Scientist: The target is a bacterial Ig-like domain-containing protein: MASCKVYVNVMAEFTKDGRLLPRSFIWKDGQVYEIQRVTDVRRAASLKAGGVGIRYTCIVNGRESHLFYEDNNMWFVEER

The starting binder is an antibody Fv: VH: EVQLVQSGAEVKKPGASVKVSCKASGYTFTDYSMHWVRQAPGQGLEWIGGIDPEDGEAFYRRKFQGRVTMTADTSTSTVYMELSSLRSEDTAVYYCARTGTPEDLYFGYWGQGTLVTVSS VL: DVQVTQSPSSLSASVGDRVTITCRSSQSLTRAGNLTFLSWYLHKPGKAPQLLIYEASKRASGVPDRFSGSGSGTDFTLTISSLQPEDFATYYCQQDRKLPLTFGQGTKVEIK

What does the site look like?

Colleague: It centres on a target strand carrying Arg43 and the following loop, with Ala45, Leu47 and Lys48; Ile54 and Asp71 lie nearby. VH mainly faces the loop, VL reaches across to Ile54 and Asp71, and both meet Arg43. Binder residues are marked VH or VL, the rest are the target's, and numbering is sequential along each chain. All structures and outcomes here are computed, not measured.

Scientist: Suppose the starting design acquires VH Ile51 to Arg. Which way does binding move?

Colleague: Upward, the prediction says, making this the running best. Both side chains only graze Leu47 from CDR-H2. Elsewhere, VH Glu57 stops packing against Lys48, and VL Asp96 against Val52, so the contacts don't explain the gain.

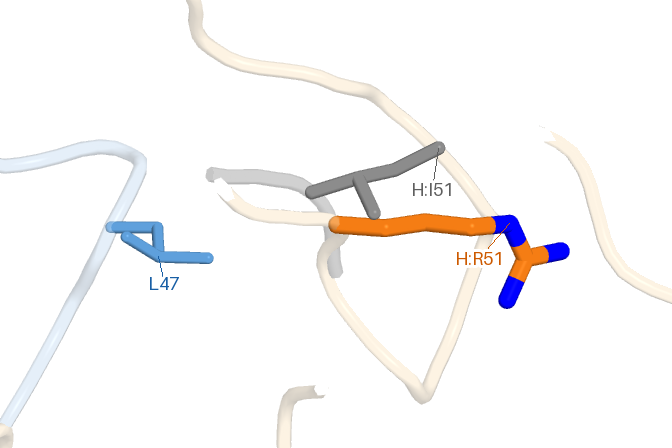
VH Ile51 to Arg beside Leu47, with the old side chain gray, the new one orange and the target blue. Dashes in these pictures mark polar contacts in a single prediction; the description keeps to bonds found in a majority of the models.

Scientist: True or false: VH Glu57 to Gly with VL Asp96 to Thr boosts affinity.

Colleague: False; predicted affinity goes down. VH Glu57 forms a salt bridge with Lys48, and VL Asp96 with Arg43. The mutant can't be placed reliably on the target. Removing acids that face basic residues plausibly hurts, but neither substitution is tested alone.

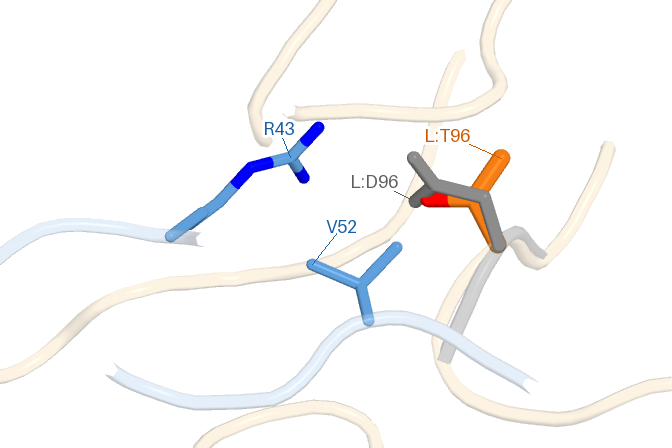
VL Asp96 to Thr near Arg43 and Val52, with the mutant laid onto the earlier design's pose.

Scientist: With VH Glu103 to Ile, does the binder become less sticky?

Colleague: Yes, it is predicted to be less sticky. This CDR-H3 glutamate pairs with Arg42 and Arg55, and its backbone hydrogen-bonds to that of Ala45. Isoleucine yields no dependable binding geometry; a branched hydrocarbon probably suits these polar surroundings poorly.

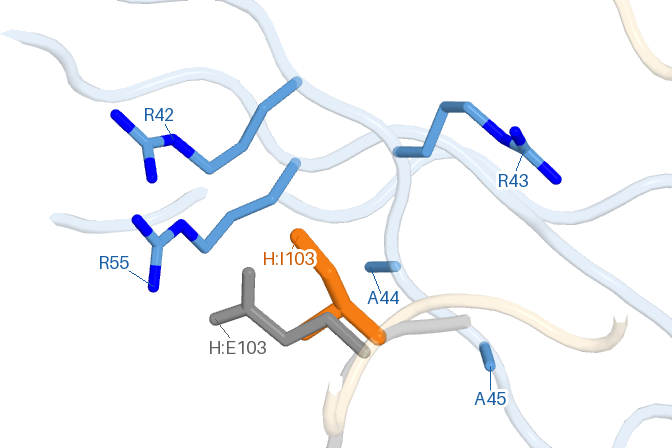
VH Glu103 to Ile with Arg42, Arg43, Ala45 and Arg55.

Scientist: Judge VH Arg51 to Lys, VH Glu103 to Gln and VL Phe37 to Leu together: does binding drop?

Colleague: Yes, predicted binding drops sharply. In the running best, VH Arg51 brushes Leu47, VH Glu103 pairs with arginines, and VL Phe37 lies against Arg43 and Val52. The mutant's placement is uncertain. Neutralizing the glutamate may contribute, but the substitutions can't be separated.

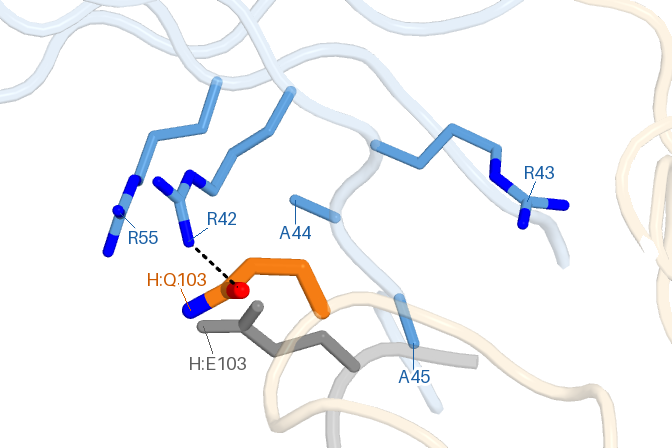
VH Glu103 to Gln with Arg42, Arg43, Ala45 and Arg55.

Scientist: After VL Arg31 to Val and VL Asn34 to Ile, how well does it bind?

Colleague: Better than before, as modelled, and both substitutions carry forward. In CDR-L1, VL Val31 gives up the arginine's salt bridge to Asp71, keeps Ile54 and adds Tyr69. VL Ile34 rests against Arg19 and Val41, where asparagine has no lasting contact.

The backbone of VL Ala32 now bonds to that of Leu20, VL Asp96 gains a backbone hydrogen bond to Arg43, and VL Lys98 meets Val52. CDR-H3 loses contacts with Ala45 and Arg55. Nonpolar packing across the target's strands seems to outweigh the losses.

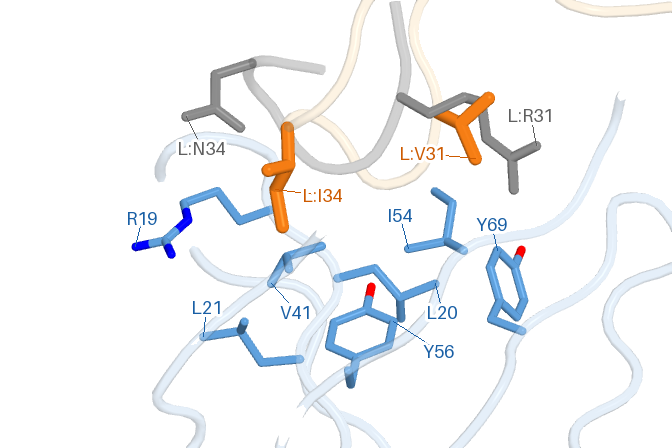
VL Arg31 to Val and VL Asn34 to Ile with Arg19, Leu20, Val41, Ile54 and Tyr69.

Scientist: Is binding preserved with VH Arg51 to Tyr?

Colleague: Yes, essentially preserved in the prediction, and the running best keeps arginine. Tyrosine likewise only skims Leu47. VH Glu57 trades its salt bridge with Lys48 for packing, and VL Lys98 leaves Val52, with little net effect.

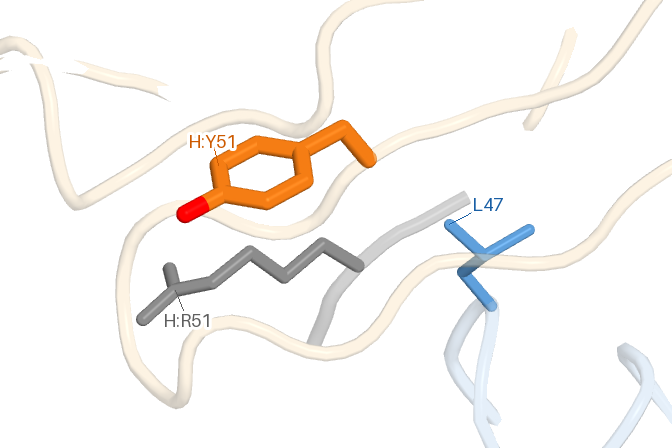
VH Arg51 to Tyr beside Leu47.

Scientist: If the running best acquires VH Phe59 to Gly and VL Leu99 to Phe, which way does binding move?

Colleague: Downward, by the prediction. VH Phe59 covers Leu47 and Lys48, whereas glycine hardly reaches Leu47. VL Phe99 still meets Leu47 but loses leucine's packing and backbone bond with Gly50. Despite some new packing elsewhere, VH His35 also loses Leu47, and VH Asp55 its bridge to Lys48. Together, the substitutions appear to disrupt the pocket around this loop.

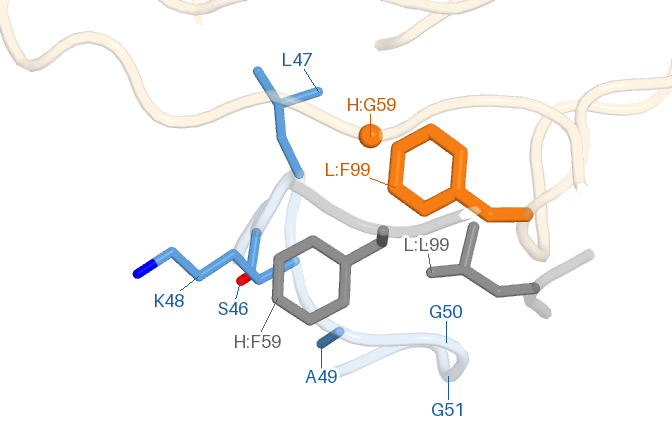
VL Leu99 to Phe and VH Phe59 to Gly around Leu47, Lys48 and Gly50.

Scientist: True or false: VH Arg51 to Val boosts affinity.

Colleague: False; computed affinity stays level, so arginine remains. Valine also has only a glancing contact with Leu47. VH Glu57 gains packing against Lys48 and VH Glu103 against Ala45, while VL Val31 loses Tyr69. Such different side chains faring alike suggests that arginine's charge isn't essential.

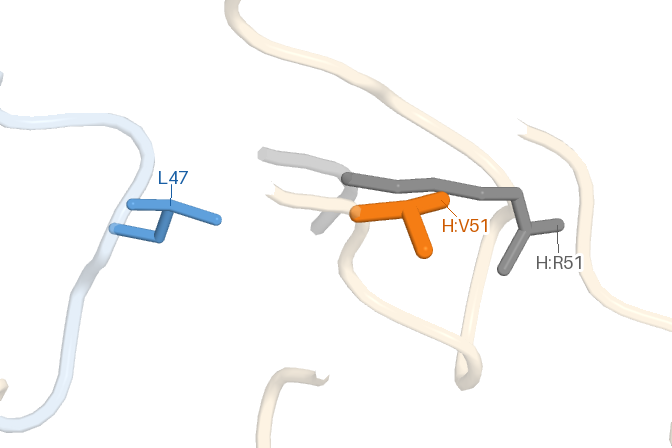
VH Arg51 to Val beside Leu47.

Scientist: With VH Glu103 to Asp and VH Asp104 to Ser, is the binder less sticky?

Colleague: Yes, less sticky as modelled. In the running best, both acids touch the target only lightly around Arg43. VH Asp103 gains packing against Arg43 and a backbone bond with Ala45, while VH Ser104 skims both. Those contacts don't explain the decline, though losing a negative charge near Arg43 might.

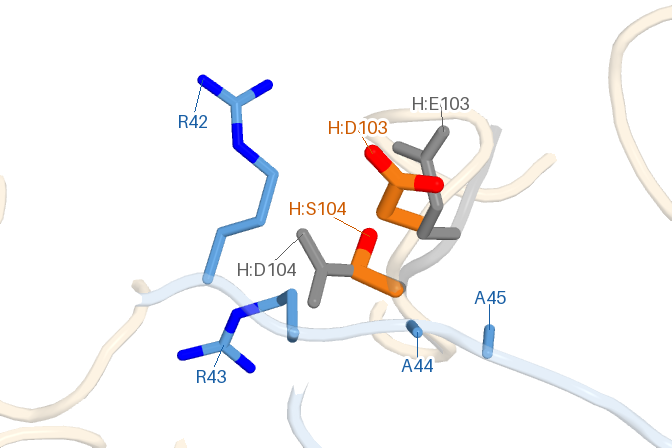
VH Glu103 to Asp and VH Asp104 to Ser beside Arg42, Arg43, Ala44 and Ala45.

Scientist: Judge VH Asp52 to Glu: does binding drop?

Colleague: Yes, predicted binding drops steeply. Aspartate sits against Lys48; glutamate instead meets Leu47 and hydrogen-bonds to its backbone. VH Asp55 and VH Glu57 lose their salt bridges to Lys48, and VL Asp96 its backbone bond to Arg43. New CDR-H3 contacts with Ala45 and Gly51 don't compensate. Since the charge is unchanged, the extra methylene probably upsets the fit of the acidic cluster around Lys48.

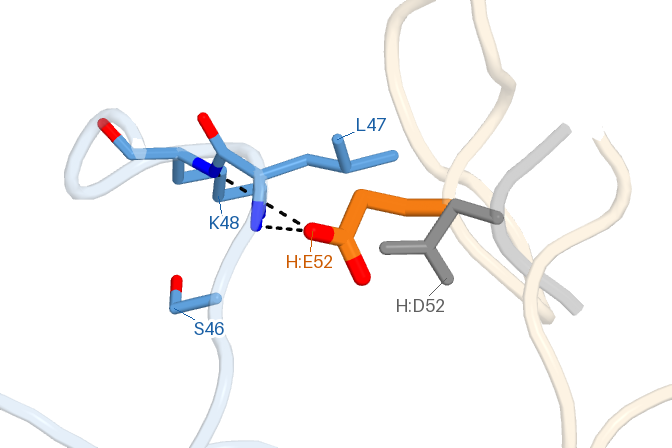
VH Asp52 to Glu with Ser46, Leu47 and Lys48.

Scientist: After VL Asp96 to Gly, how well does it bind?

Colleague: Much less well, the prediction says. This CDR-L3 aspartate holds Arg43 through a salt bridge and a backbone hydrogen bond. With glycine, no trustworthy complex emerges. Removing the side chain and freeing the backbone may cost the loop the shape that receives Arg43.

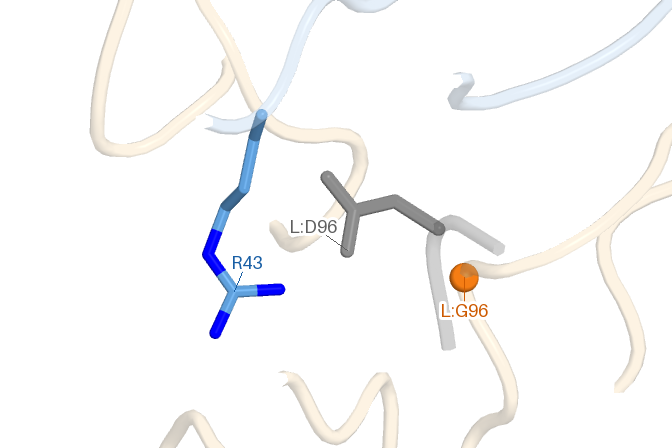
VL Asp96 to Gly beside Arg43.

Scientist: Is binding preserved with VL Phe37 to His and VL Arg97 to Ser?

Colleague: No, predicted binding is reduced. Histidine keeps the ring's packing against Arg43 and adds a hydrogen bond. Serine loses the salt bridge to Asp71 and merely brushes Arg43, Gly51 and Val52, while VL Val31 leaves Tyr69. Serine may be too short to engage Asp71, though its effect isn't isolated.

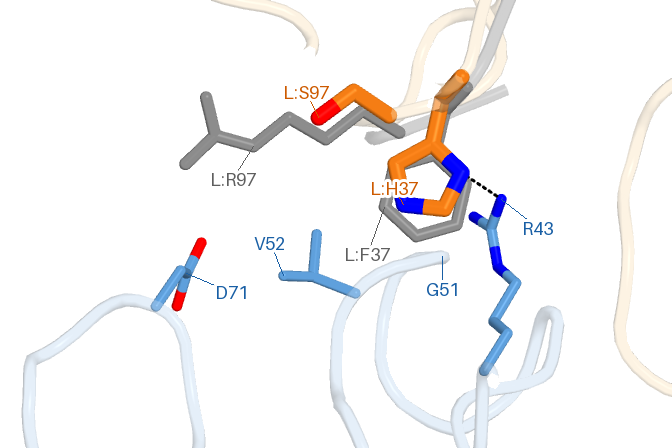
VL Arg97 to Ser and VL Phe37 to His with Arg43, Gly51, Val52 and Asp71.

Scientist: Suppose the running best acquires VH Glu103 to Asp, VL Phe37 to Leu and VL Arg97 to Tyr. Where does binding go?

Colleague: Strongly upward in the prediction, and all three join the running best. Where glutamate hardly engages, VH Asp103 packs against Ala44 and bonds backbone to backbone with Ala45. VL Leu37 keeps the contact with Arg43. VL Tyr97 replaces the Asp71 salt bridge with packing and adds a backbone hydrogen bond to Arg43. VH Leu105 settles onto Ala45 and Gly51, while VL Asp96 loses its bridge to Arg43.

Close fit seems to outweigh the lost charge pairs. Credit belongs to the combination, especially as VH Asp103 and VL Leu37 each also appear in a losing mutant.

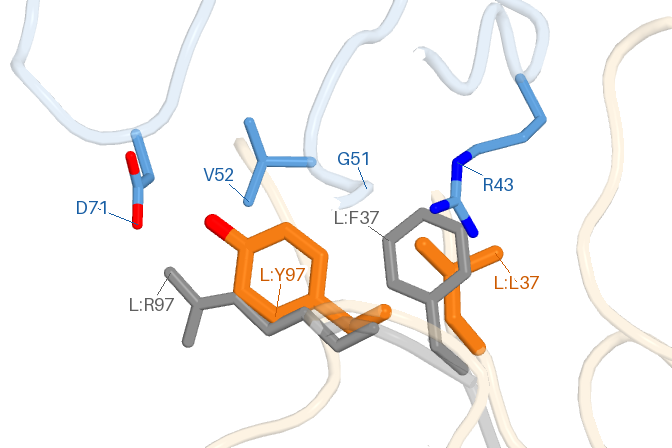
VL Arg97 to Tyr and VL Phe37 to Leu with Arg43, Gly51, Val52 and Asp71.

Scientist: True or false: VH Glu54 to Asp with VL Asp96 to Glu boosts affinity.

Colleague: False; expected affinity falls a long way. VH Asp54 loses glutamate's faint contact with Ala2. VL Glu96 keeps the backbone bond to Arg43 and restores the salt bridge, with extra packing nearby. However, VH His35 loses Leu47, VH Glu57 its bridge to Lys48, and VH Asp103 its bond to Ala45. The longer VL acid may shift the interface at VH's expense, although either substitution could contribute.

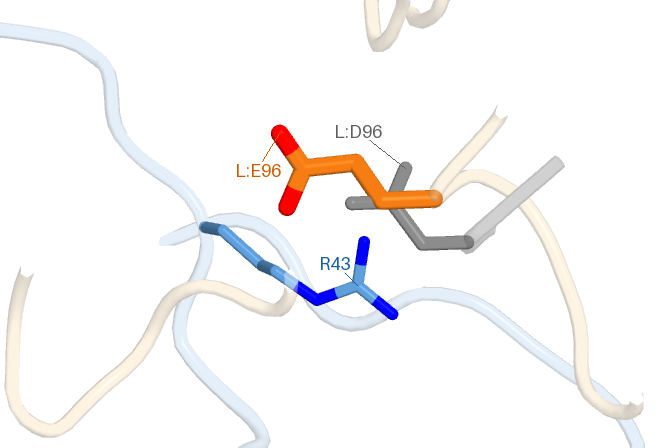
VL Asp96 to Glu beside Arg43.

Scientist: With VH Gly100 to Arg, does the binder become less sticky?

Colleague: Yes, it is computed to be less sticky. Neither residue contacts the target consistently, so the effect is probably indirect, perhaps through the shape of CDR-H3. VH Asp104 leaves Arg43 and VL Lys98 loses its bridge to Asp71, although VH Leu105 gains Leu47 and VL Asp96 pairs with Arg43 again.

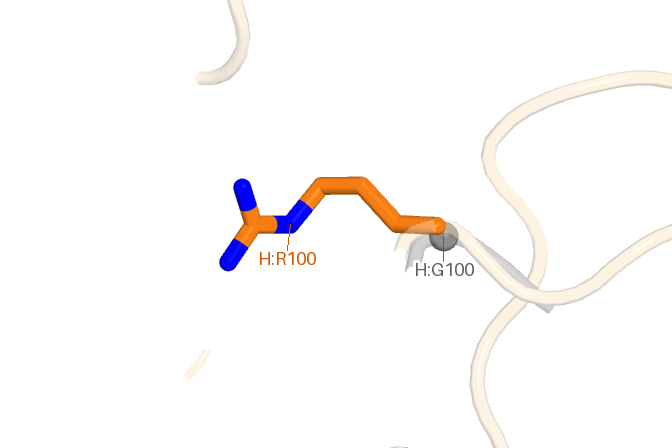
VH Gly100 to Arg, with no target residue close enough to be drawn.

Scientist: Judge VH Asp52 to Glu, VH Leu105 to Phe and VL Tyr97 to Leu: does binding drop?

Colleague: Yes, modelled binding drops heavily. VH Glu52 loses aspartate's salt bridge to Lys48, and those from VH Asp55 and VH Glu57 vanish too. VH Phe105 lies against Arg43 instead of Ala45 and Gly51. VL Leu97 gives up tyrosine's backbone bond to Arg43 and its packing against Asp71. The damage around Lys48 echoes VH Asp52 to Glu alone, and the other substitutions may add to it.

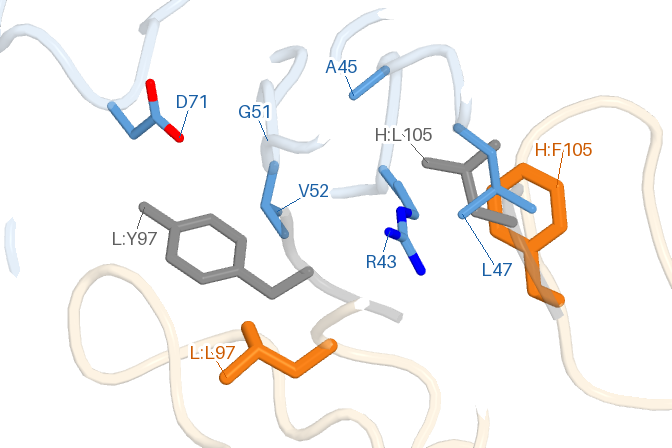
VH Leu105 to Phe and VL Tyr97 to Leu with Arg43, Ala45, Gly51, Val52 and Asp71.

Scientist: After VH Asp52 to Leu and VL Gly33 to Ala, how well does it bind?

Colleague: Far less well, as predicted, and how it would dock is unclear. Leucine cannot replace aspartate's salt bridge with Lys48. VL Gly33 lightly touches Gly18 and Arg19, where a methyl group might crowd the loop. Neither explanation is tested separately.

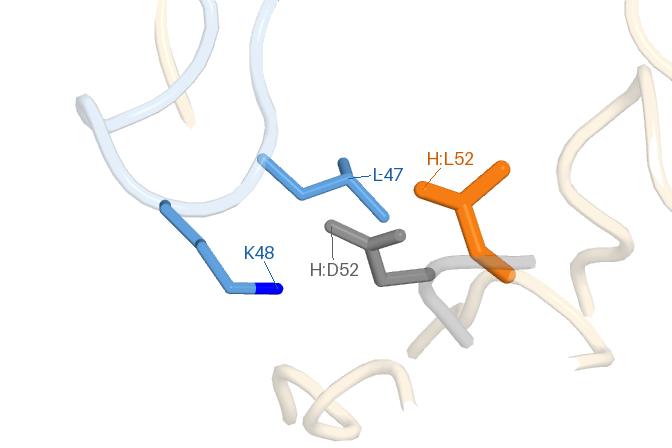
VH Asp52 to Leu near Leu47 and Lys48, with the mutant laid onto the earlier design's pose.

Scientist: Which design is best overall?

Colleague: The one combining VH Ile51 to Arg, VH Glu103 to Asp, VL Arg31 to Val, VL Asn34 to Ile, VL Phe37 to Leu and VL Arg97 to Tyr. Its interface is confidently modelled, and it is predicted to bind far better than the start: VH: EVQLVQSGAEVKKPGASVKVSCKASGYTFTDYSMHWVRQAPGQGLEWIGGRDPEDGEAFYRRKFQGRVTMTADTSTSTVYMELSSLRSEDTAVYYCARTGTPDDLYFGYWGQGTLVTVSS VL: DVQVTQSPSSLSASVGDRVTITCRSSQSLTVAGILTLLSWYLHKPGKAPQLLIYEASKRASGVPDRFSGSGSGTDFTLTISSLQPEDFATYYCQQDYKLPLTFGQGTKVEIK

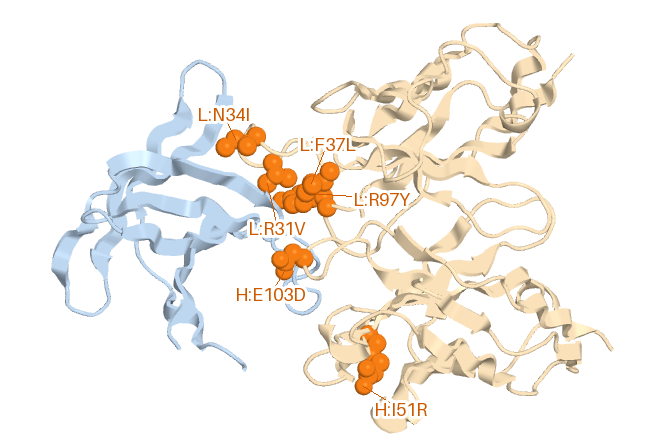
The whole final complex, with the target pale blue, the binder pale orange and side chains that differ from the start as orange spheres.

Scientist: What does this target want from a binder?

Colleague: The predictions favor acids around Lys48, from VH Asp52, VH Asp55 and VH Glu57, and a pocket for Leu47 built from VH His35, VH Phe59 and VL Leu99. Across the target's strands they favor aliphatic side chains: VL Val31, VL Ile34, VL Leu35 and VL Leu37.

Along Arg43 to Ala45, they favor backbone hydrogen bonds involving VL Asp96, VL Tyr97 and VH Asp103, with VH Asp104 and VH Leu105 packed alongside. At Asp71, the preferred design combines packing from VL Tyr97 with a positive charge from VL Lys98.

VH position 51 accepts arginine, tyrosine or valine. The predictions argue against replacing VH Asp52 or VL Asp96, even with glutamate, against isoleucine at VH 103 or arginine at VH 100, and against reshaping the Leu47 pocket. Throughout, a salt bridge appears worth having only if the surrounding fit survives.